The target is a rubrerythrin diiron-binding domain-containing protein from a Candidatus Bathyarchaeota archaeon.

Target sequence: MKVITEWVRIELYCRDAYKRLASMTDNPYARSLFLWLSQACGSHAQYLKKALEILGWQFPQELSKPKKPSRLQSRQYGCDVEEVYWTAKEYLTLEEEMKKTYTVLSTQIDDPKARDILDQMVKEEEDHYRELSQLVQVFEQTYTNLKEEPSQEIVEVS

Starting minibinder sequence: YEGLTFDEAAARVEELIDEDDPAGDDELVELITVMLPKVRSEEQRQRLIEIHIRLAARTLRRRRQ

Every structure and every effect on binding described here is computed, not measured.

## Round 1: Ile53→Val

Ile53, on the binder's third helix, rests against target Val138. With Ile53→Val, predicted binding holds. Valine reaches the same partner, which suggests that isoleucine's extra carbon adds little. The starting design remains the incumbent, the best so far.

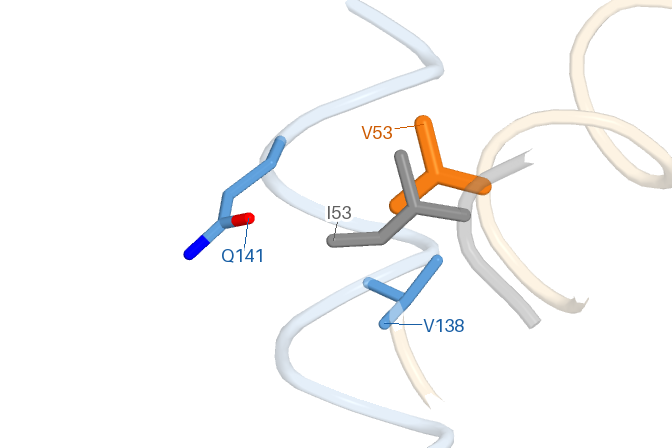
Ile53→Val with target Val138 and Gln141, showing the old side chain in gray, the new one in orange and target residues in blue. The close-ups each come from a single predicted structure, whose polar contacts are dashed; the text counts only contacts that most of the models share.

## Round 2: Glu8→Gln and His52→Gln

Binder Glu8, on the first helix, has no steady target contact, while His52, on the third, lies against target Tyr29, Leu135 and Val138. Predicted binding improves over the incumbent, and both substitutions are carried forward.

Gln8 stays out of the interface. Gln52 gives up Leu135, keeps Tyr29 and Val138, and adds a hydrogen bond to Tyr29. Binder Ala56 also gains packing and a backbone hydrogen bond with target Tyr143. Position 52 is the likelier source of the gain, but the pairing leaves that unproven.

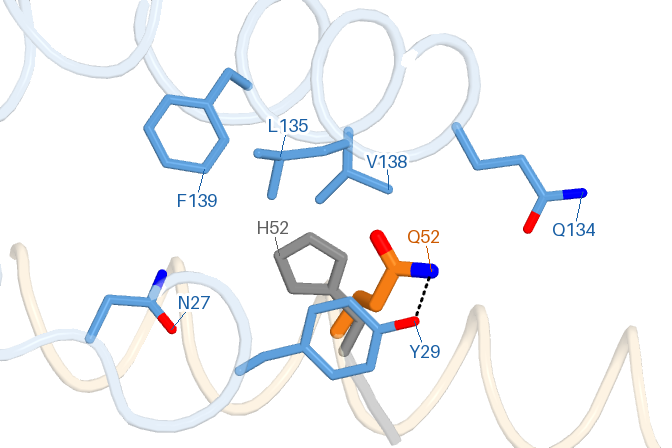
His52→Gln among target residues including Tyr29, Leu135 and Val138.

## Round 3: Glu50→Leu

Binder Glu50 sits on the third helix without a lasting target contact. Once it becomes leucine, the binder is expected to grip about as tightly as the incumbent, which stays. Leu50 finds no partner either, probably explaining the tie. Binder Gln52 trades its hydrogen bond with target Tyr29 for one with the Leu135 backbone.

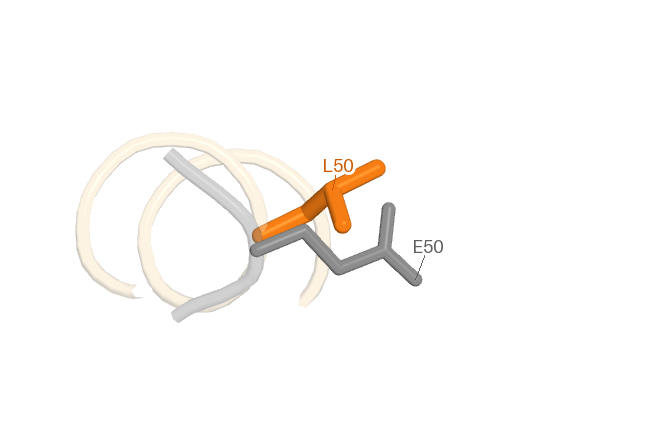
Glu50→Leu, with no target residue near enough to draw.

## Round 4: Ile53→Val

This substitution returns, now alongside binder Gln52, with Ile53 still touching target Val138. The binder bearing it is predicted to stick as well as the incumbent, and it is not adopted. Val53 keeps the contact, so either branched hydrophobic side chain seems adequate.

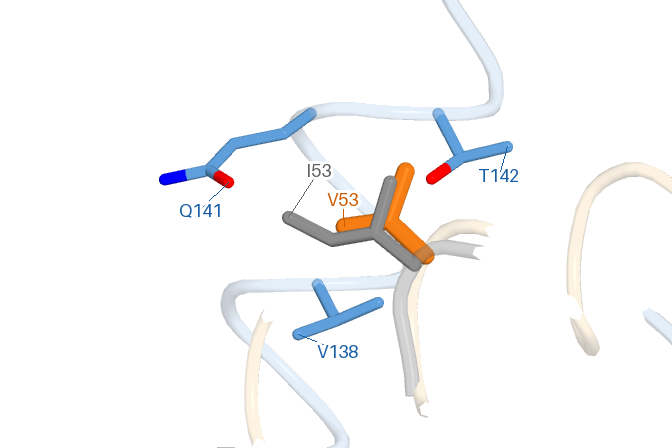
Ile53→Val beside target Val138, Gln141 and Thr142.

## Round 5: Arg45→His and Leu48→Phe

On the binder's third helix, Arg45 forms a salt bridge with target Glu131 and a hydrogen bond with Gln134, close to the like charge of Arg130. Binder Leu48 leans on target Tyr29. With both replaced, computed binding worsens sharply.

His45 touches Arg130 but makes neither polar interaction, and Phe48 still meets Tyr29. Losing the salt bridge to a shorter, mostly neutral histidine is a plausible cost, though the bulk of phenylalanine could also matter.

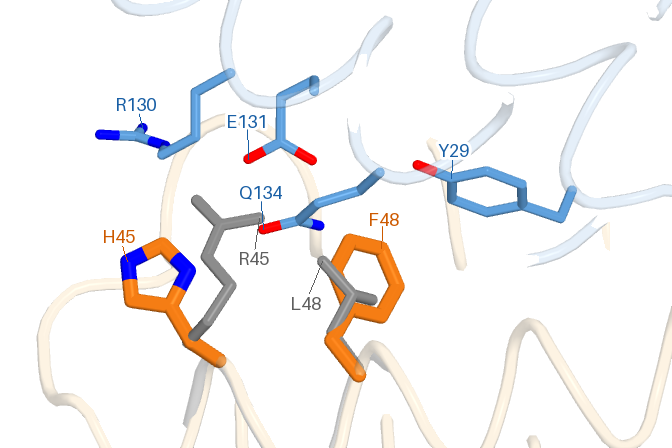
Arg45→His and Leu48→Phe with target Tyr29, Arg130, Glu131 and Gln134.

## Round 6: Val29→Leu

Val29, on the binder's second helix, nestles against target Pro28, Arg31 and Ser32, with a backbone hydrogen bond to Ser32. With leucine there, modelled binding deteriorates greatly versus the incumbent.

Leu29 keeps the other contacts but loses Pro28, and a new hydrogen bond from binder Thr33 to target Ser32 does not compensate. The site appears to suit valine's compact shape, and a larger hydrophobic group may fit poorly.

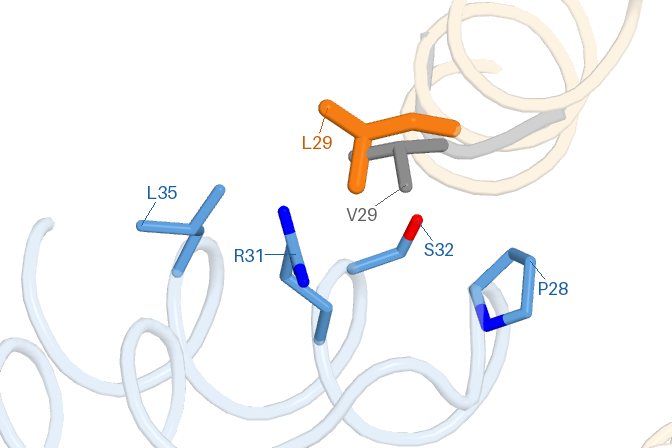
Val29→Leu with target Pro28, Arg31, Ser32 and Leu35.

## Round 7: Val29→Asn

The same binder valine, set against target Pro28, Arg31 and Ser32, now becomes a polar amide. Once this substitution is made, the predicted grip is far looser than the incumbent's. Asn29 adds a hydrogen bond to Ser32 but packs only against Arg31. That bond seems a poor exchange for valine's close nonpolar fit.

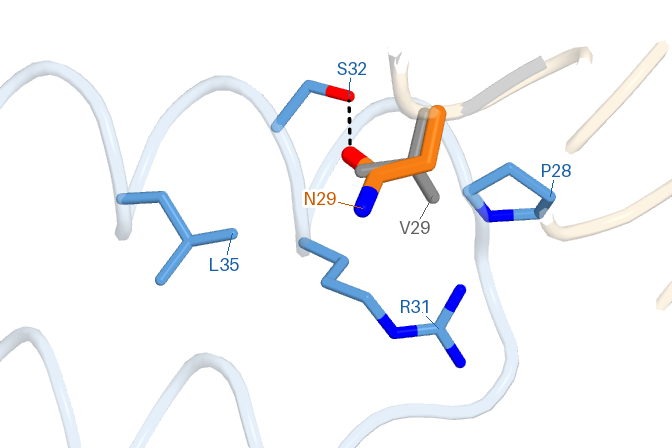
Val29→Asn with target Pro28, Arg31, Ser32 and Leu35.

## Round 8: Ala56→Pro

Ala56, on the binder's third helix, touches target Thr142 and Tyr143 and bonds to Tyr143 through its backbone. The binder bearing proline here is predicted to stick much worse than the incumbent.

Pro56 only grazes target Asn27 and Thr142, and the hydrogen bond is gone. Binder Asp25 and Ile32 also leave target Pro28. Proline lacks the backbone NH that a helix relies on, so it probably distorts this stretch.

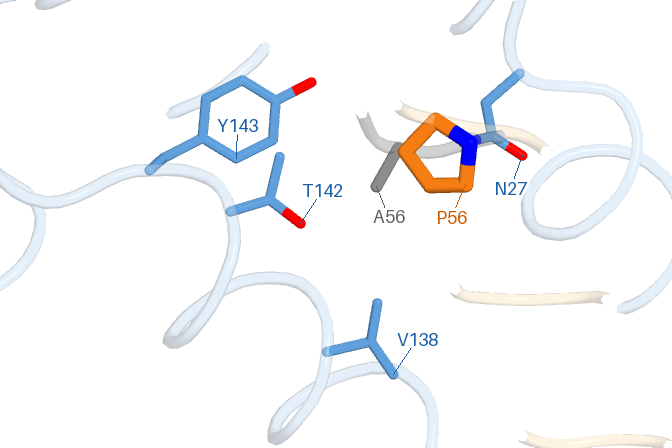
Ala56→Pro with target Asn27, Val138, Thr142 and Tyr143.

## Round 9: Gln52→Asn

Binder Gln52 lies against target Tyr29 and Val138 and hydrogen-bonds to Tyr29. When it is shortened to asparagine, predicted binding improves, and this design becomes the incumbent.

Asn52 keeps both packing partners without the hydrogen bond, so that bond looks dispensable. Binder Ile51 now reaches target Tyr29, and binder Arg63 reaches target Val81, although some contacts elsewhere lapse. A shorter amide may let the third helix settle better around the tyrosine.

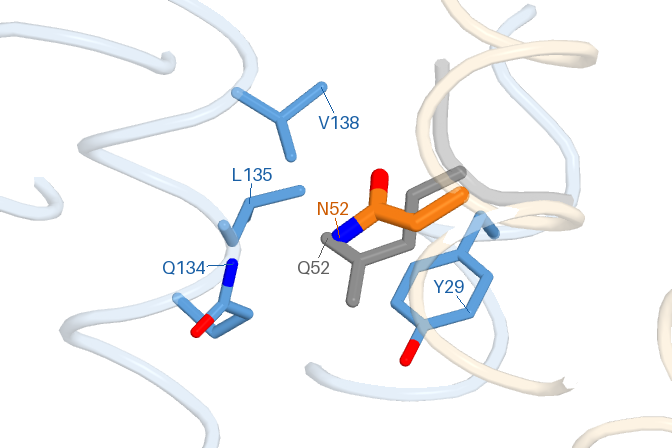
Gln52→Asn with target Tyr29, Gln134, Leu135 and Val138.

## Round 10: Glu2→Ala

Glu2 lies in a loop at the binder's N-terminus, with no steady target contact. With alanine there, computed binding holds steady versus the incumbent, which is retained. Ala2 is equally uninvolved, consistent with a position outside the interface.

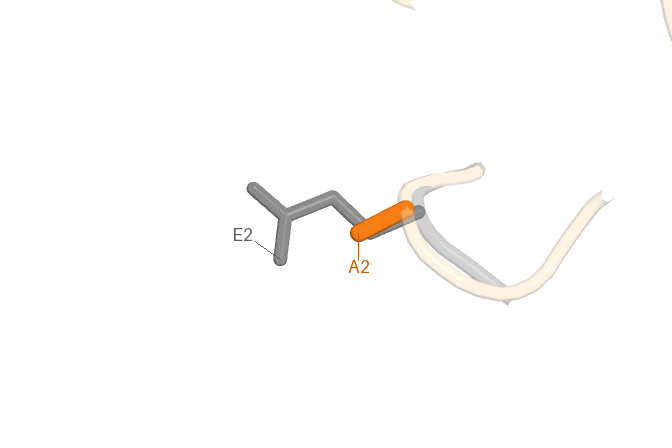
Glu2→Ala, with no target residue within drawing range.

## Round 11: Thr33→Ile

Thr33, on the binder's second helix, only brushes target Ser32. Once it becomes isoleucine, the binder is expected to grip more tightly than the incumbent, and the substitution is carried forward.

Ile33 sits against Ser32 and extends to target Leu35. Binder Val29 regains its packing with Ser32 as binder Leu36 loses its own. Isoleucine keeps threonine's branching but replaces the hydroxyl with a longer nonpolar arm, which likely helps by covering Leu35.

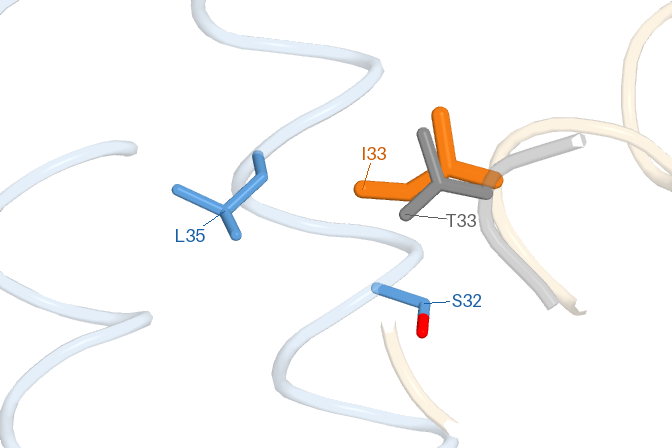
Thr33→Ile beside target Ser32 and Leu35.

## Round 12: Asp25→Tyr and Arg63→His

Binder Asp25, on the second helix, touches target Pro28, and binder Arg63, late in the third, forms salt bridges with target Asp26 and Asp80. The binder bearing both substitutions is predicted to stick about as well as the incumbent, so neither is kept.

Tyr25 spreads across target Asp26, Pro28 and Arg31 and hydrogen-bonds to the Asp26 backbone. His63 replaces the salt bridges with a hydrogen bond to Asp26. A gain may be cancelling a loss, or neither change may matter much.

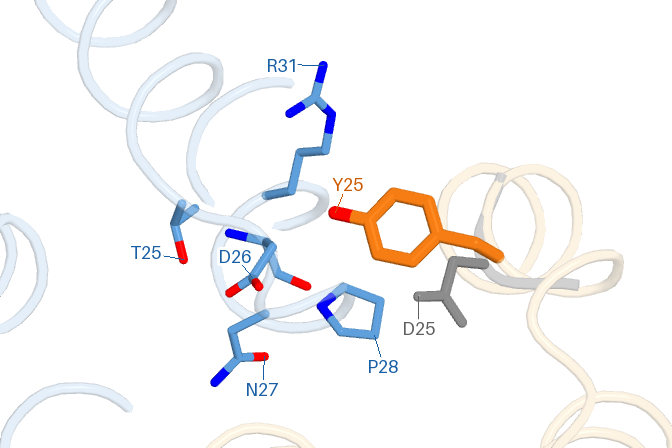
Asp25→Tyr with target residues including Asp26, Pro28 and Arg31.

## Round 13: Val29→Glu and Leu60→Ala

Binder Val29 contacts target Pro28, Arg31 and Ser32, while Leu60, on the binder's third helix, rests on target Tyr143. With this pair of substitutions, predicted binding worsens.

Glu29 gains a salt bridge to Arg31 and keeps Pro28 and the backbone hydrogen bond, but no longer packs against Ser32. Ala60 still touches Tyr143. The cost may come from placing a long, charged side chain in valine's site, from thinner coverage of the tyrosine, or from both.

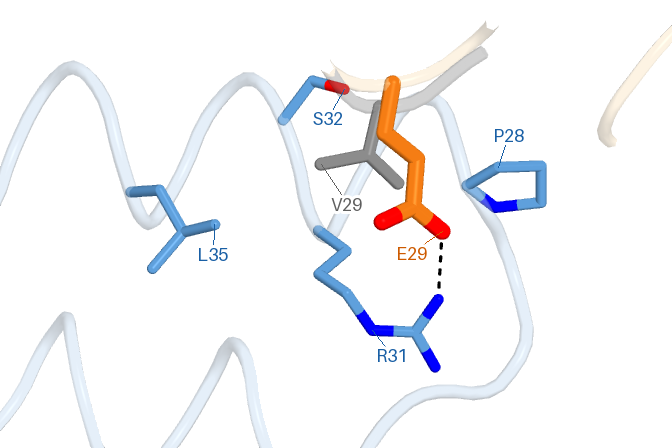
Val29→Glu with target Pro28, Arg31, Ser32 and Leu35.

## Round 14: Ala56→Pro

Proline is tried again, in a binder now carrying Ile33 and Asn52, where Ala56 touches target Thr142 and makes its backbone hydrogen bond to Tyr143. Modelled binding deteriorates steeply versus the incumbent. Pro56 does meet target Val138 and Thr142 this time, yet the bond to Tyr143 is again missing, pointing to a backbone problem that packing cannot repair.

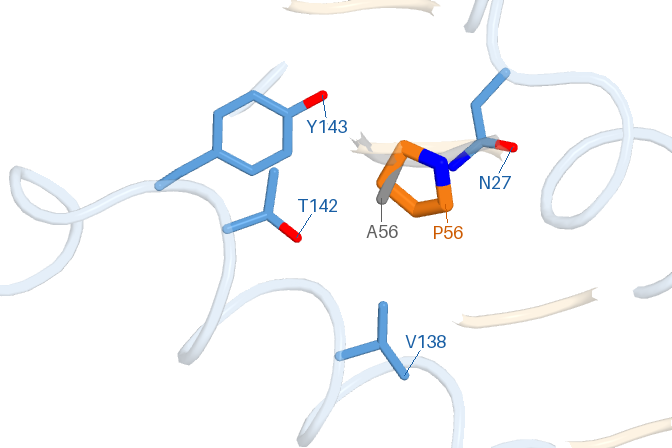
Ala56→Pro near target Asn27, Val138, Thr142 and Tyr143.

## Round 15: Leu28→Phe and Leu48→Gln

Binder Leu28, on the second helix, contacts target Pro28, and binder Leu48, on the third, contacts target Tyr29. Once both are replaced, the expected grip is far looser than the incumbent's.

Each new residue keeps its partner, but binder Asp25 and Val29 lose Pro28. Phenylalanine may crowd its neighbors off the proline, and polar glutamine may be a poorer cover for the tyrosine ring. The two effects cannot be separated.

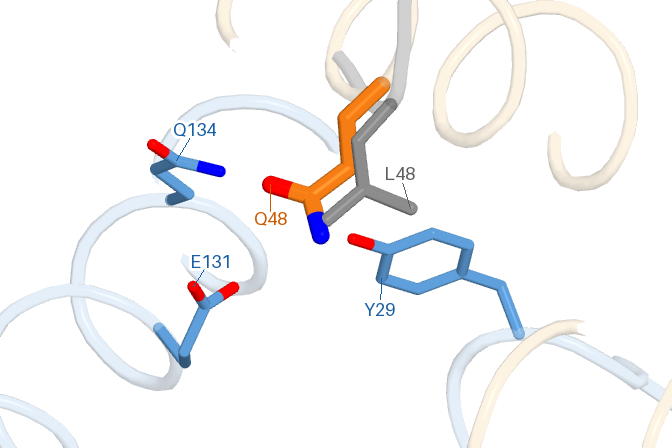
Leu48→Gln with target Tyr29, Glu131 and Gln134.

## Round 16: Pro37→Ala and Ile51→Glu

Binder Pro37, on the second helix, lightly touches target Trp36, and binder Ile51, on the third, lies against target Tyr29. The binder bearing both substitutions is predicted to stick far worse than the incumbent.

It also docks differently, with Ala37 lacking any steady contact and Glu51 just skimming target Asn27. A charge replacing the nonpolar contact with Tyr29 could be responsible, but removing proline may also reshape the second helix.

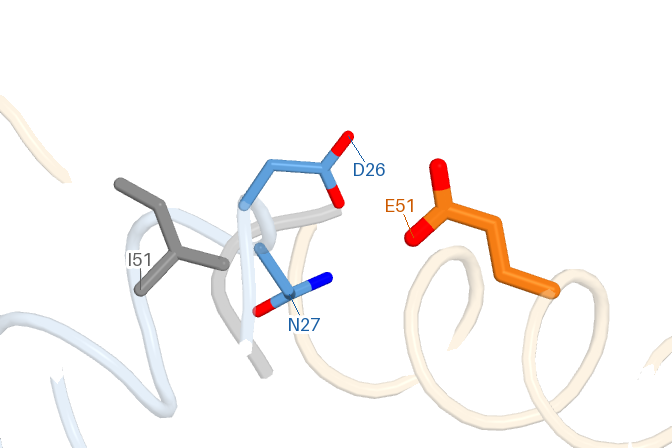
Ile51→Glu near target Asp26 and Asn27, with the old binder laid onto the new pose.

## The resulting design

The best design is the incumbent from round 11, carrying Glu8→Gln, Thr33→Ile and His52→Asn, the last reached by way of glutamine. It is predicted to bind far better than the starting design, and its interface is modelled with confidence.

Final sequence: YEGLTFDQAAARVEELIDEDDPAGDDELVELIIVMLPKVRSEEQRQRLIEINIRLAARTLRRRRQ

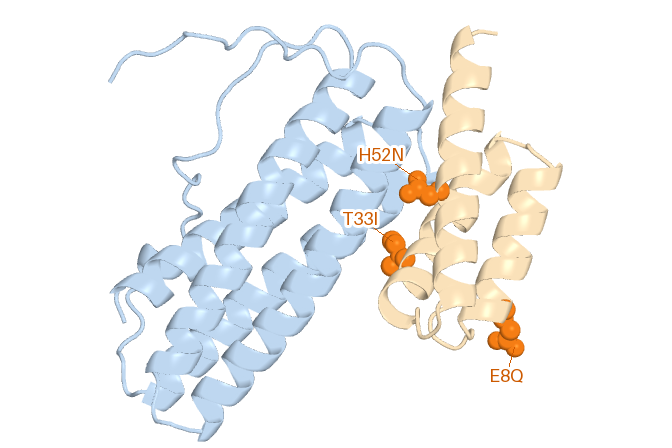
The final complex, with the target pale blue, the binder pale orange and side chains that differ from the start as orange spheres.

## What the predictions favor

The predictions favor nonpolar packing around target Pro28 and Tyr29, supplied by binder Leu28, Val29 and Ile32 on the second helix and Leu48, Ile51 and Leu55 on the third. Of the residues tried, compact valine does best at binder position 29, isoleucine at 33, where it reaches target Leu35, and the short amide asparagine at 52, against target Tyr29 and Val138. Position 53 accepts isoleucine or valine.

Around that center, the favored design keeps binder Leu36 against target Leu33 and Trp36, binder Ala56 bonded through its backbone to target Tyr143, and binder Arg45 paired with target Glu131, although that arginine's contribution is never isolated. The substitutions at binder positions 2 and 50, outside the interface, make little predicted difference.

The predictions argue against proline at binder position 56 and leucine or asparagine at 29. They also disfavor the designs containing Phe28, Glu29, His45, Phe48, Gln48 or Glu51, though each comes with a second substitution. At this site, a snug fit appears to be worth more than an added hydrogen bond.